Designing a minibinder for citrate lyase holo-[acyl-carrier protein] synthase

The target is citrate lyase holo-[acyl-carrier protein] synthase from Bacillota, possibly one domain of it. Its sequence is: MNGFSMAKLLDDKEERYKKQTEMIVLNKLPVISFTINKPGTEKNNEIIKNIFASGLKEIESVLSVNNIEIMDRYCSSDGLSGPIIILSINFNPNKIKEWMVDIENNHPIGRLLDIDVIDEQRGHISRINLGFEARKCLICNDYAKICSRSQRHDMGDVLKKFYNICFLYIEKQQEKT

The site is a largely helical surface bordered by loops. The binder, with 63 residues and three helices, starts as: QSRALIQRILRFIIRLAKNGDKALAKDIVKVLIFFIEYDDDDGSSSSSSSSLDYYLYYFSDSQ

Modelled complex:
Amino acid sequence: MNGFSMAKLLDDKEERYKKQTEMIVLNKLPVISFTINKPGTEKNNEIIKNIFASGLKEIESVLSVNNIEIMDRYCSSDGLSGPIIILSINFNPNKIKEWMVDIENNHPIGRLLDIDVIDEQRGHISRINLGFEARKCLICNDYAKICSRSQRHDMGDVLKKFYNICFLYIEKQQEKT
Amino acid sequence: QSRALIQRILRFIIRLAKNGDKALAKDIVKVLIFFIEYDDDDGSSSSSSSSLDYYLYYFSDSQ
């Protein structure tokens, strides 16, 4: 086990949570907190940056189509925990969460995106509390949390599936341009 | 068979390099090598899935 690398990843996660809280308190608005749900130890590379940029573009498009202004933003692109962005949004946090769940469920790379909505009063807005199903495993038809906690799938199979989704998407986007 | 997928990824890598996307092409080369090496290993004796790798996956899916 690489204790130094793990300690840095935990530090990055703590800094993200502190930044989320700071922005909520400063702006008095809910936030969208977005990163890539990358399995394994390598959380950041050019493939991940490409997928992140595409996910962010979709989030911004949904907000723009609904005439929702981004009031503040914080982005960190080079950490060991991968790229992150935090957006302050002046709109109903439950409705924001509904739109983000739709991206995660229906966009071609949506299964790779981790899009949280956090509100001062409500905390992290839960899919389940809004009547949506929990996230599904990349490999099988069970819920992702159950599969990961029981170690049901070999990490190599998870990584292979993850990267195959990335490759097919990036290849298709390059054909458009 | 995985041979067709490997050839498709190779053609895409070459296209990316020709178009000036060399950093992205380099990381896709690393993924291709992973695909080749993983497919050659017996899944029952695999060391690519470890307690450390699983713990980090679980940690990032803590939502």

The binder's first helix lies against target Phe167 and Glu171, its second reaches from Glu46 to Asp157, and its third sits near Met6 and Ser148. All structures and binding effects here are inferred by computation, not observed. Mutations are always in the binder, and three-letter residues belong to the target unless marked otherwise. Each candidate derives from the best design so far, the parent sequence.

Does changing aspartate 21 to alanine, leucine 24 to histidine and tyrosine 54 to arginine at least match the parent sequence? The aspartate grazes Gln174, the leucine meets Glu46 and Ile47, and the tyrosine meets Ser148 and Gln151. No, the prediction falls far short. No reliable pose emerges, so contacts cannot explain why.

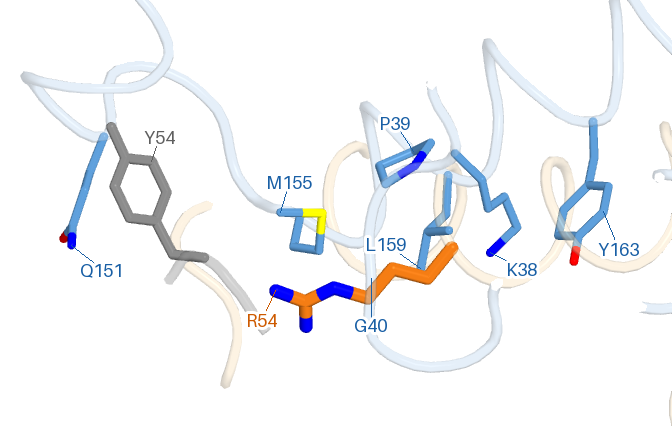
Tyrosine 54 to arginine, overlaid on the earlier pose near Gln151 and Met155, with the old side chain gray, the new orange and target residues blue. These views use one predicted model apiece and draw its polar contacts as dashes; the description keeps to bonds found in a majority of the models.

Would you expect phenylalanine 12 to leucine to destabilise the complex? This first-helix ring rests against Phe167, Ile170, Glu171 and Gln174. No, the complex is predicted to be greatly stabilised, and this becomes the parent sequence. Leucine keeps all those partners but Gln174, which gains contacts from binder Arg15 and Asn19, while binder Leu16 reaches Ile170. A compact, branched hydrophobe may let the helix settle better.

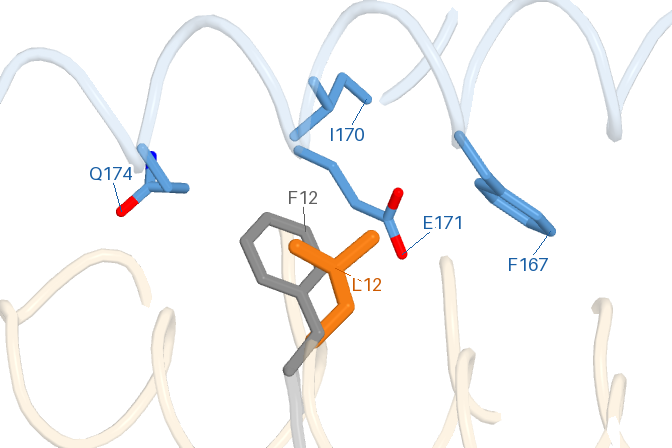
Phenylalanine 12 to leucine beside Phe167, Ile170, Glu171 and Gln174.

Would aspartate 21 to glutamine, isoleucine 28 to methionine and aspartate 40 to lysine make a stronger or weaker candidate? Loop position 21 grazes Gln174, the isoleucine contacts Ile47 and Phe167, and position 40 has no lasting partner. Stronger, by prediction, and all three are carried forward. Glutamine hydrogen-bonds to Gln174, methionine keeps Ile47, and lysine stays free. The new bond may help, though no mutation is tested alone.

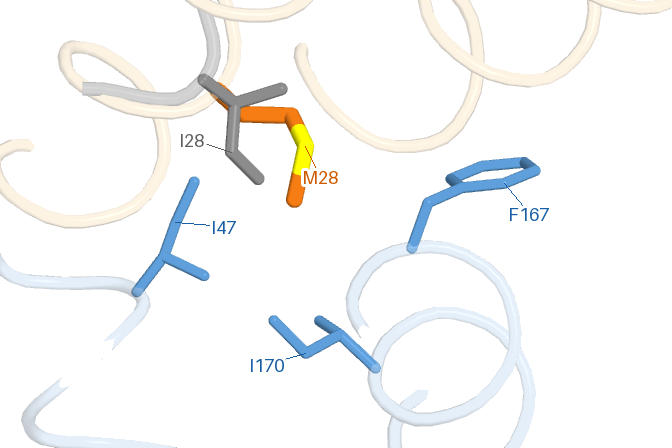
Isoleucine 28 to methionine near Ile47, Phe167 and Ile170.

Say we change tyrosine 38 to histidine and leucine 56 to isoleucine: gain, loss or no real change? The second-helix tyrosine hydrogen-bonds to Asp154 and Asp157 and lies against Gly156 and Lys160; the third-helix leucine touches Met6 and Leu9. No real change is predicted, so the parent sequence stays. Histidine still bonds to Asp157 and isoleucine retains Met6, which apparently suffices.

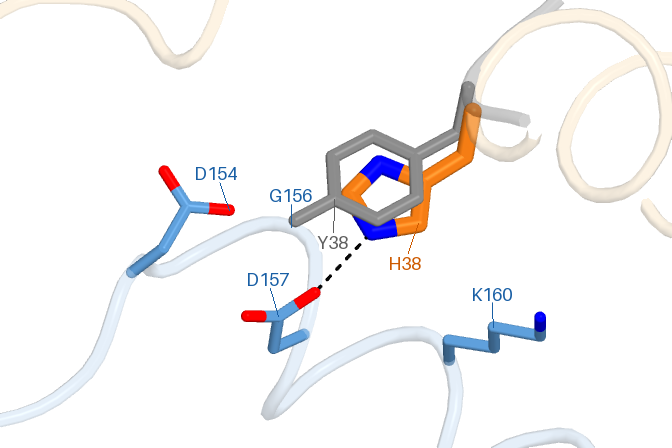
Tyrosine 38 to histidine beside Asp154, Gly156, Asp157 and Lys160.

Can a candidate with leucine 5 to tyrosine, valine 31 to tyrosine and tyrosine 38 to phenylalanine equal the parent sequence? The old residues contact Phe167, Tyr163 and the Asp154–Asp157 patch, respectively. No, it is predicted to be far worse. The new tyrosines bond to Asn164 and Glu42, but phenylalanine keeps only Gly156, and binder positions 5, 8 and 12 leave Phe167. Either loss could matter.

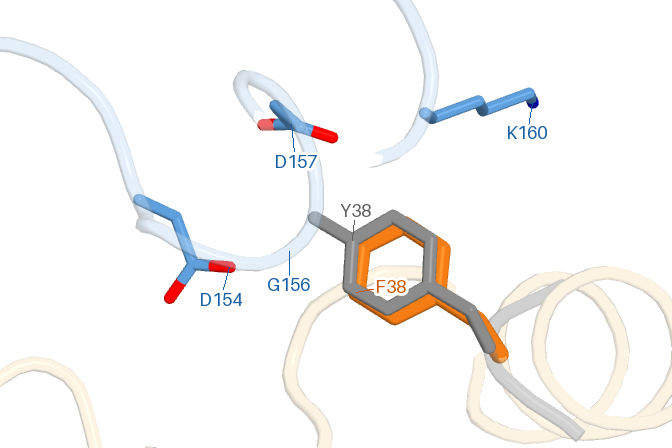
Tyrosine 38 to phenylalanine near Asp154, Gly156 and Asp157.

Would leucine 12 to methionine, alanine 23 to tyrosine and serine 51 to glycine destabilise the complex? The leucine spans Phe167 to Gln174, the alanine meets Glu46, and the serine skims Gln151. Yes, considerable destabilisation is predicted. All three positions keep their partners, so the contacts leave this unexplained.

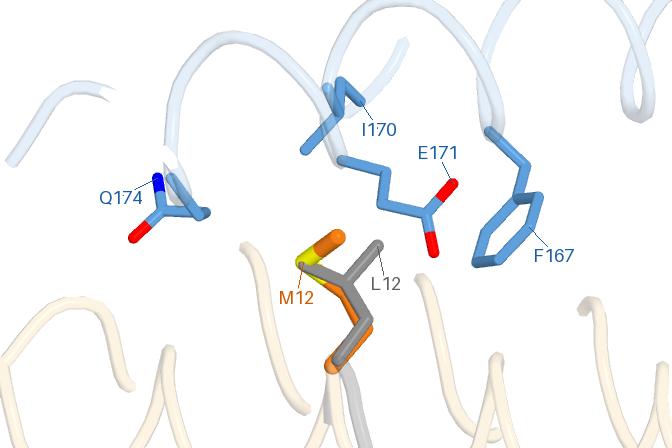
Leucine 12 to methionine beside Phe167, Ile170 and Gln174.

Is the candidate stronger or weaker with aspartate 27 to leucine and tyrosine 58 to asparagine? The aspartate lies along Asn45, Glu46 and Ile47, hydrogen-bonding to the Glu46 backbone; the tyrosine touches Ser148. Much weaker, by prediction, and the binder cannot be placed with confidence. Leucine's side chain cannot form that bond, a plausible cost, although either mutation may be responsible.

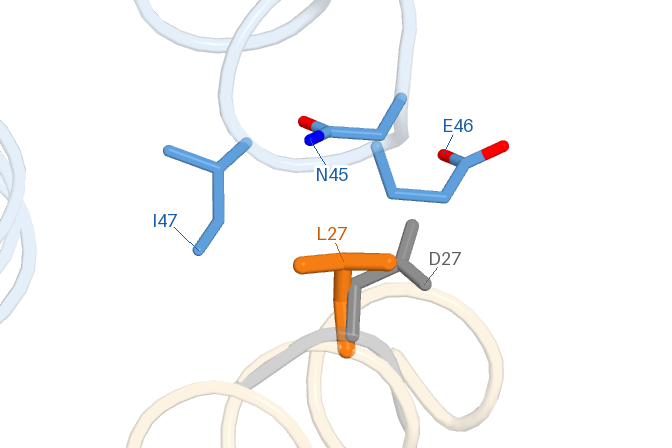
Aspartate 27 to leucine near Asn45, Glu46 and Ile47.

Suppose we change leucine 56 to alanine and serine 62 to aspartate: does binding rise, fall or hold? The leucine contacts Met6 and Leu9, and the serine brushes Lys145. Predicted binding holds, and neither mutation is kept. The pose shifts, alanine has no lasting contact, and aspartate forms a salt bridge with Arg135, perhaps offsetting the lost packing.

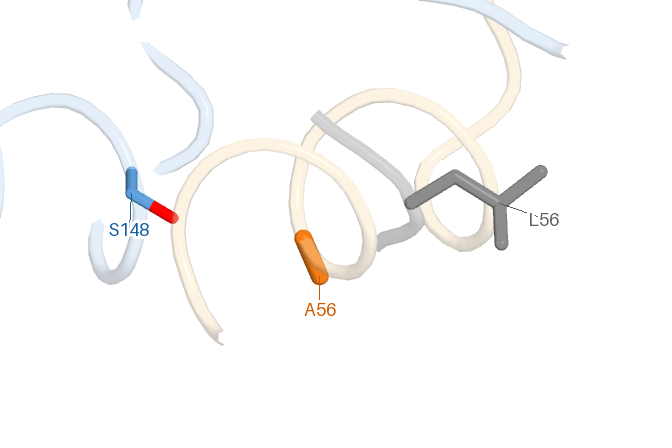
Leucine 56 to alanine near Ser148, with the old binder overlaid on the new pose.

Is a candidate with arginine 8 to tyrosine and phenylalanine 35 to arginine at least as good as the parent sequence? Position 8 touches Phe167 and salt-bridges to Glu171; position 35 rests on Lys160, Tyr163 and Asn164. No, the prediction is far poorer, without a dependable pose. Removing a salt bridge and putting positive charge near Lys160 are both possible causes.

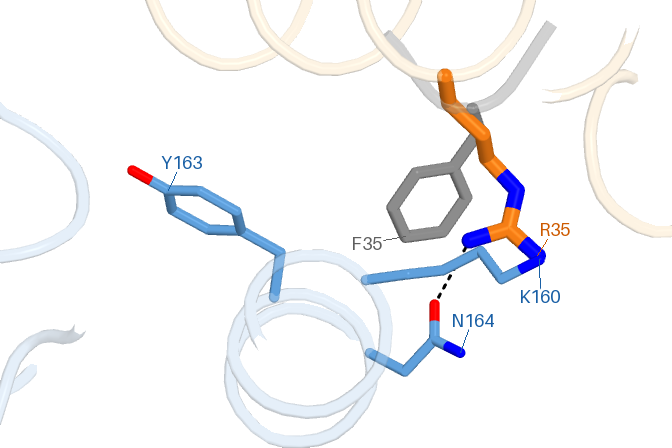
Phenylalanine 35 to arginine near Lys160, Tyr163 and Asn164.

Should alanine 23 to glycine destabilise the complex? This second-helix methyl group rests against Glu46. No, predicted stability is about the same, and the parent sequence stands. Glycine only skims Glu46, while distant binder Ser62 gains hydrogen bonds to Asp114 and Asp116. The methyl contact seems dispensable.

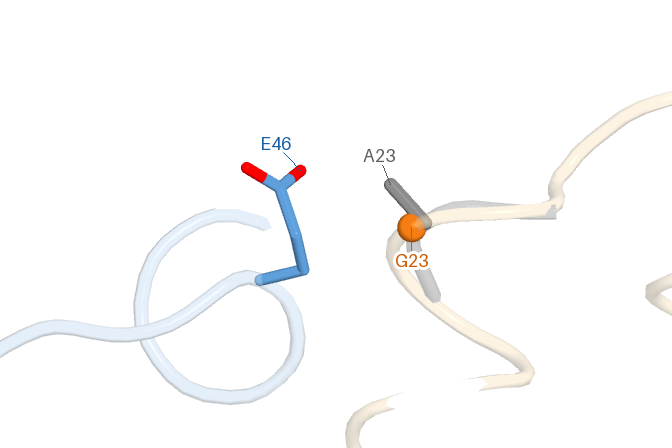
Alanine 23 to glycine beside Glu46.

Would leucine 5 to isoleucine and valine 31 to glutamate strengthen or weaken the candidate? The leucine meets Phe167 and the valine Tyr163. They are predicted to weaken it greatly. Glutamate bonds to Tyr163 but sits near the like charge of Glu42, and binder positions 5, 8 and 12 lose Phe167. Repulsion and lost packing may both contribute.

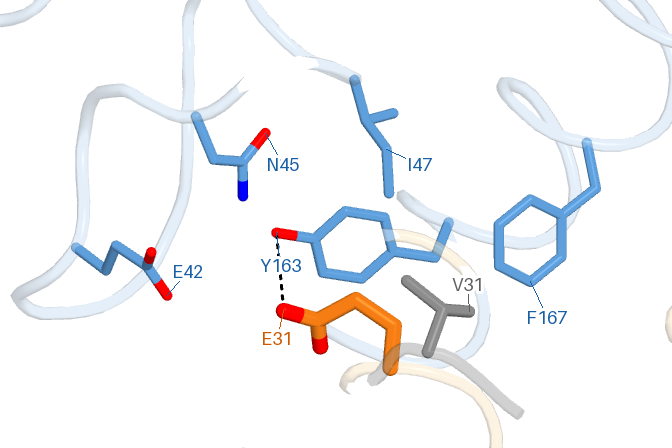
Valine 31 to glutamate near Glu42, Ile47 and Tyr163.

Say we introduce arginine 8 to isoleucine, leucine 12 to threonine and leucine 24 to isoleucine: gain, loss or neither? Positions 8 and 12 share Phe167 and Glu171, while position 24 touches Glu46, Ile47 and Ile170. A large loss is predicted. Position 8 loses its salt bridge, threonine scarcely reaches the target, and position 24 trades Ile170 for Asn50. Binder Asn19 and Gln21 also release Gln174, suggesting a loosened first helix.

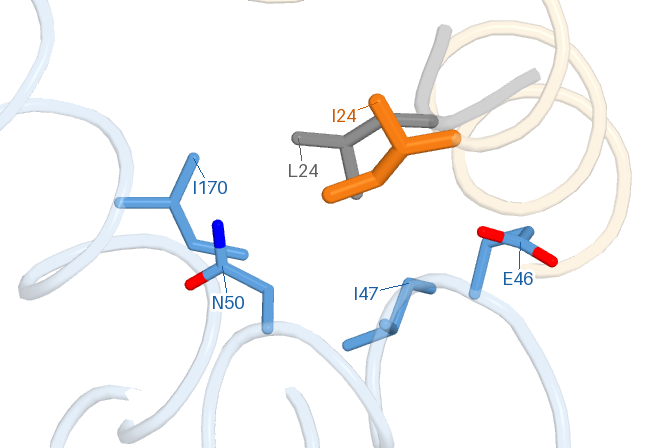
Leucine 24 to isoleucine near Glu46, Ile47, Asn50 and Ile170.

Does tyrosine 38 to asparagine meet the standard of the parent sequence? The tyrosine covers Gly156 and bonds to Asp154 and Asp157. No, it is predicted to fall short. Asparagine makes only a backbone hydrogen bond to Lys160, and binder Asp39 loses its salt bridge to that lysine. Polarity without a ring's reach and surface is probably insufficient.

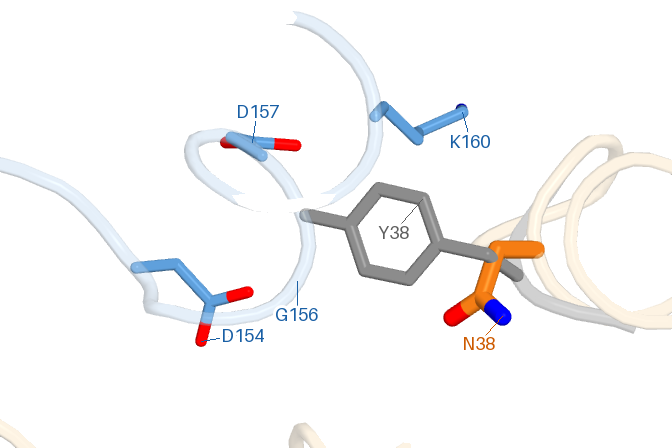
Tyrosine 38 to asparagine beside Asp154, Asp157 and Lys160.

Would you expect isoleucine 9 to methionine and tyrosine 54 to leucine to destabilise the complex? The isoleucine touches Phe167; the tyrosine meets Gln151 and Met155 and bonds to the His153 backbone. No, stabilisation is predicted, and both join the parent sequence. Methionine keeps Phe167 while leucine merely brushes Gln151, so the contacts offer no clear reason.

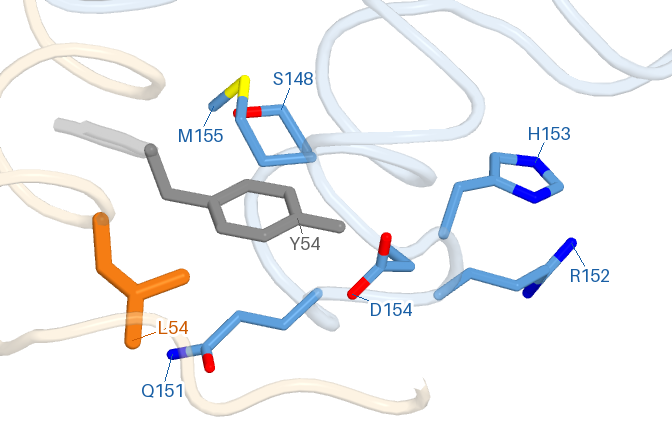
Tyrosine 54 to leucine near Gln151, His153 and Met155.

Do leucine 5 to threonine and serine 45 to aspartate give a stronger or weaker candidate? The leucine contacts Phe167, and the loop serine grazes Asp154. Neither; the prediction is about equivalent, and the parent sequence stays. Threonine only skims Phe167 and aspartate finds no lasting partner, suggesting that both positions are peripheral.

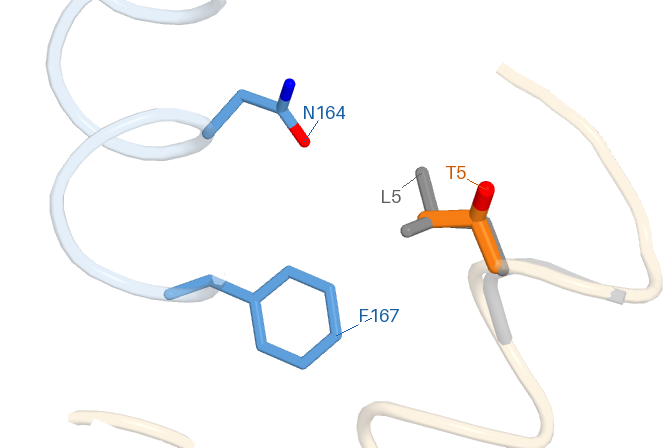
Leucine 5 to threonine near Asn164 and Phe167.

Suppose we change leucine 12 to lysine and alanine 23 to threonine: gain, loss or no real change? The leucine touches Phe167, Ile170, Glu171 and Gln174, and the alanine Glu46. A large loss is predicted. Threonine keeps Glu46, but lysine gives up Ile170 and Gln174, and binder Asn19 loses its Gln174 bond. Charge may suit this partly hydrophobic patch poorly, though threonine could also contribute.

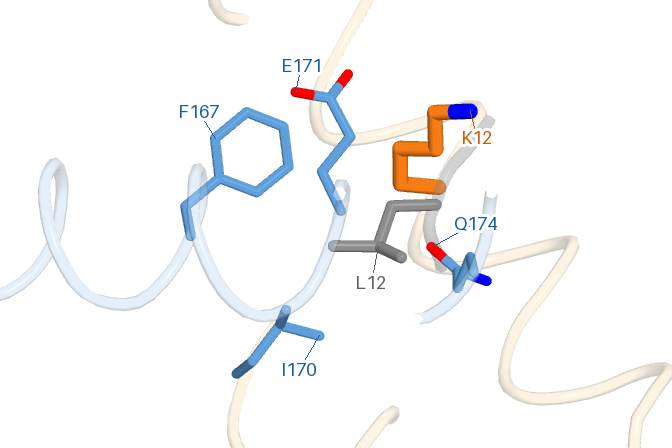
Leucine 12 to lysine beside Phe167, Ile170, Glu171 and Gln174.

The best design overall, predicted to be far better than the start and with a confidently modelled interface, carries binder Met9, Leu12, Gln21, Met28, Lys40 and Leu54: QSRALIQRMLRLIIRLAKNGQKALAKDMVKVLIFFIEYDKDDGSSSSSSSSLDLYLYYFSDSQ

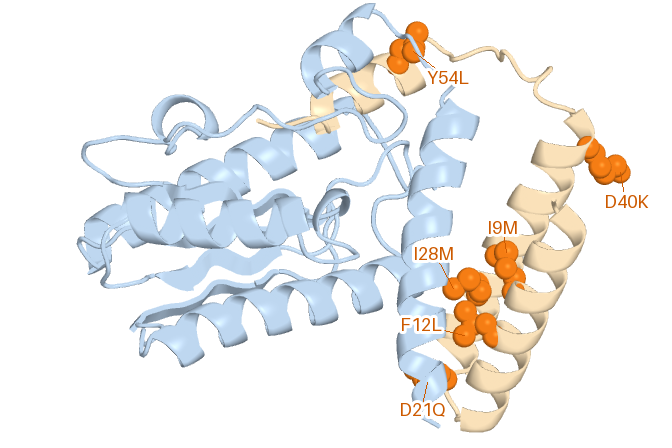
The final complex, with the target pale blue, the binder pale orange and side chains changed from the start as orange spheres.

The predictions favor hydrophobic side chains at binder positions 9, 12, 16, 24 and 28, covering Phe167, Ile170 and Ile47, with the clearest evidence for leucine at 12. Around them, the favored design has arginine at 8 for Glu171, amides at 19 and 21 for Gln174, aspartate at 27 for the Glu46 backbone, and valine at 31 and phenylalanine at 35 against Tyr163. Position 38 appears to need a hydrogen-bonding ring facing Asp157, while positions 5, 23 and 56 can accept smaller residues.

The predictions disfavor asparagine at 38. With less certainty, because these mutations came in combinations, they also discourage methionine or polar residues at 12, larger residues at 23, leucine at 27, bulk or negative charge at 31, positive charge at 35, and giving up the salt bridge at 8.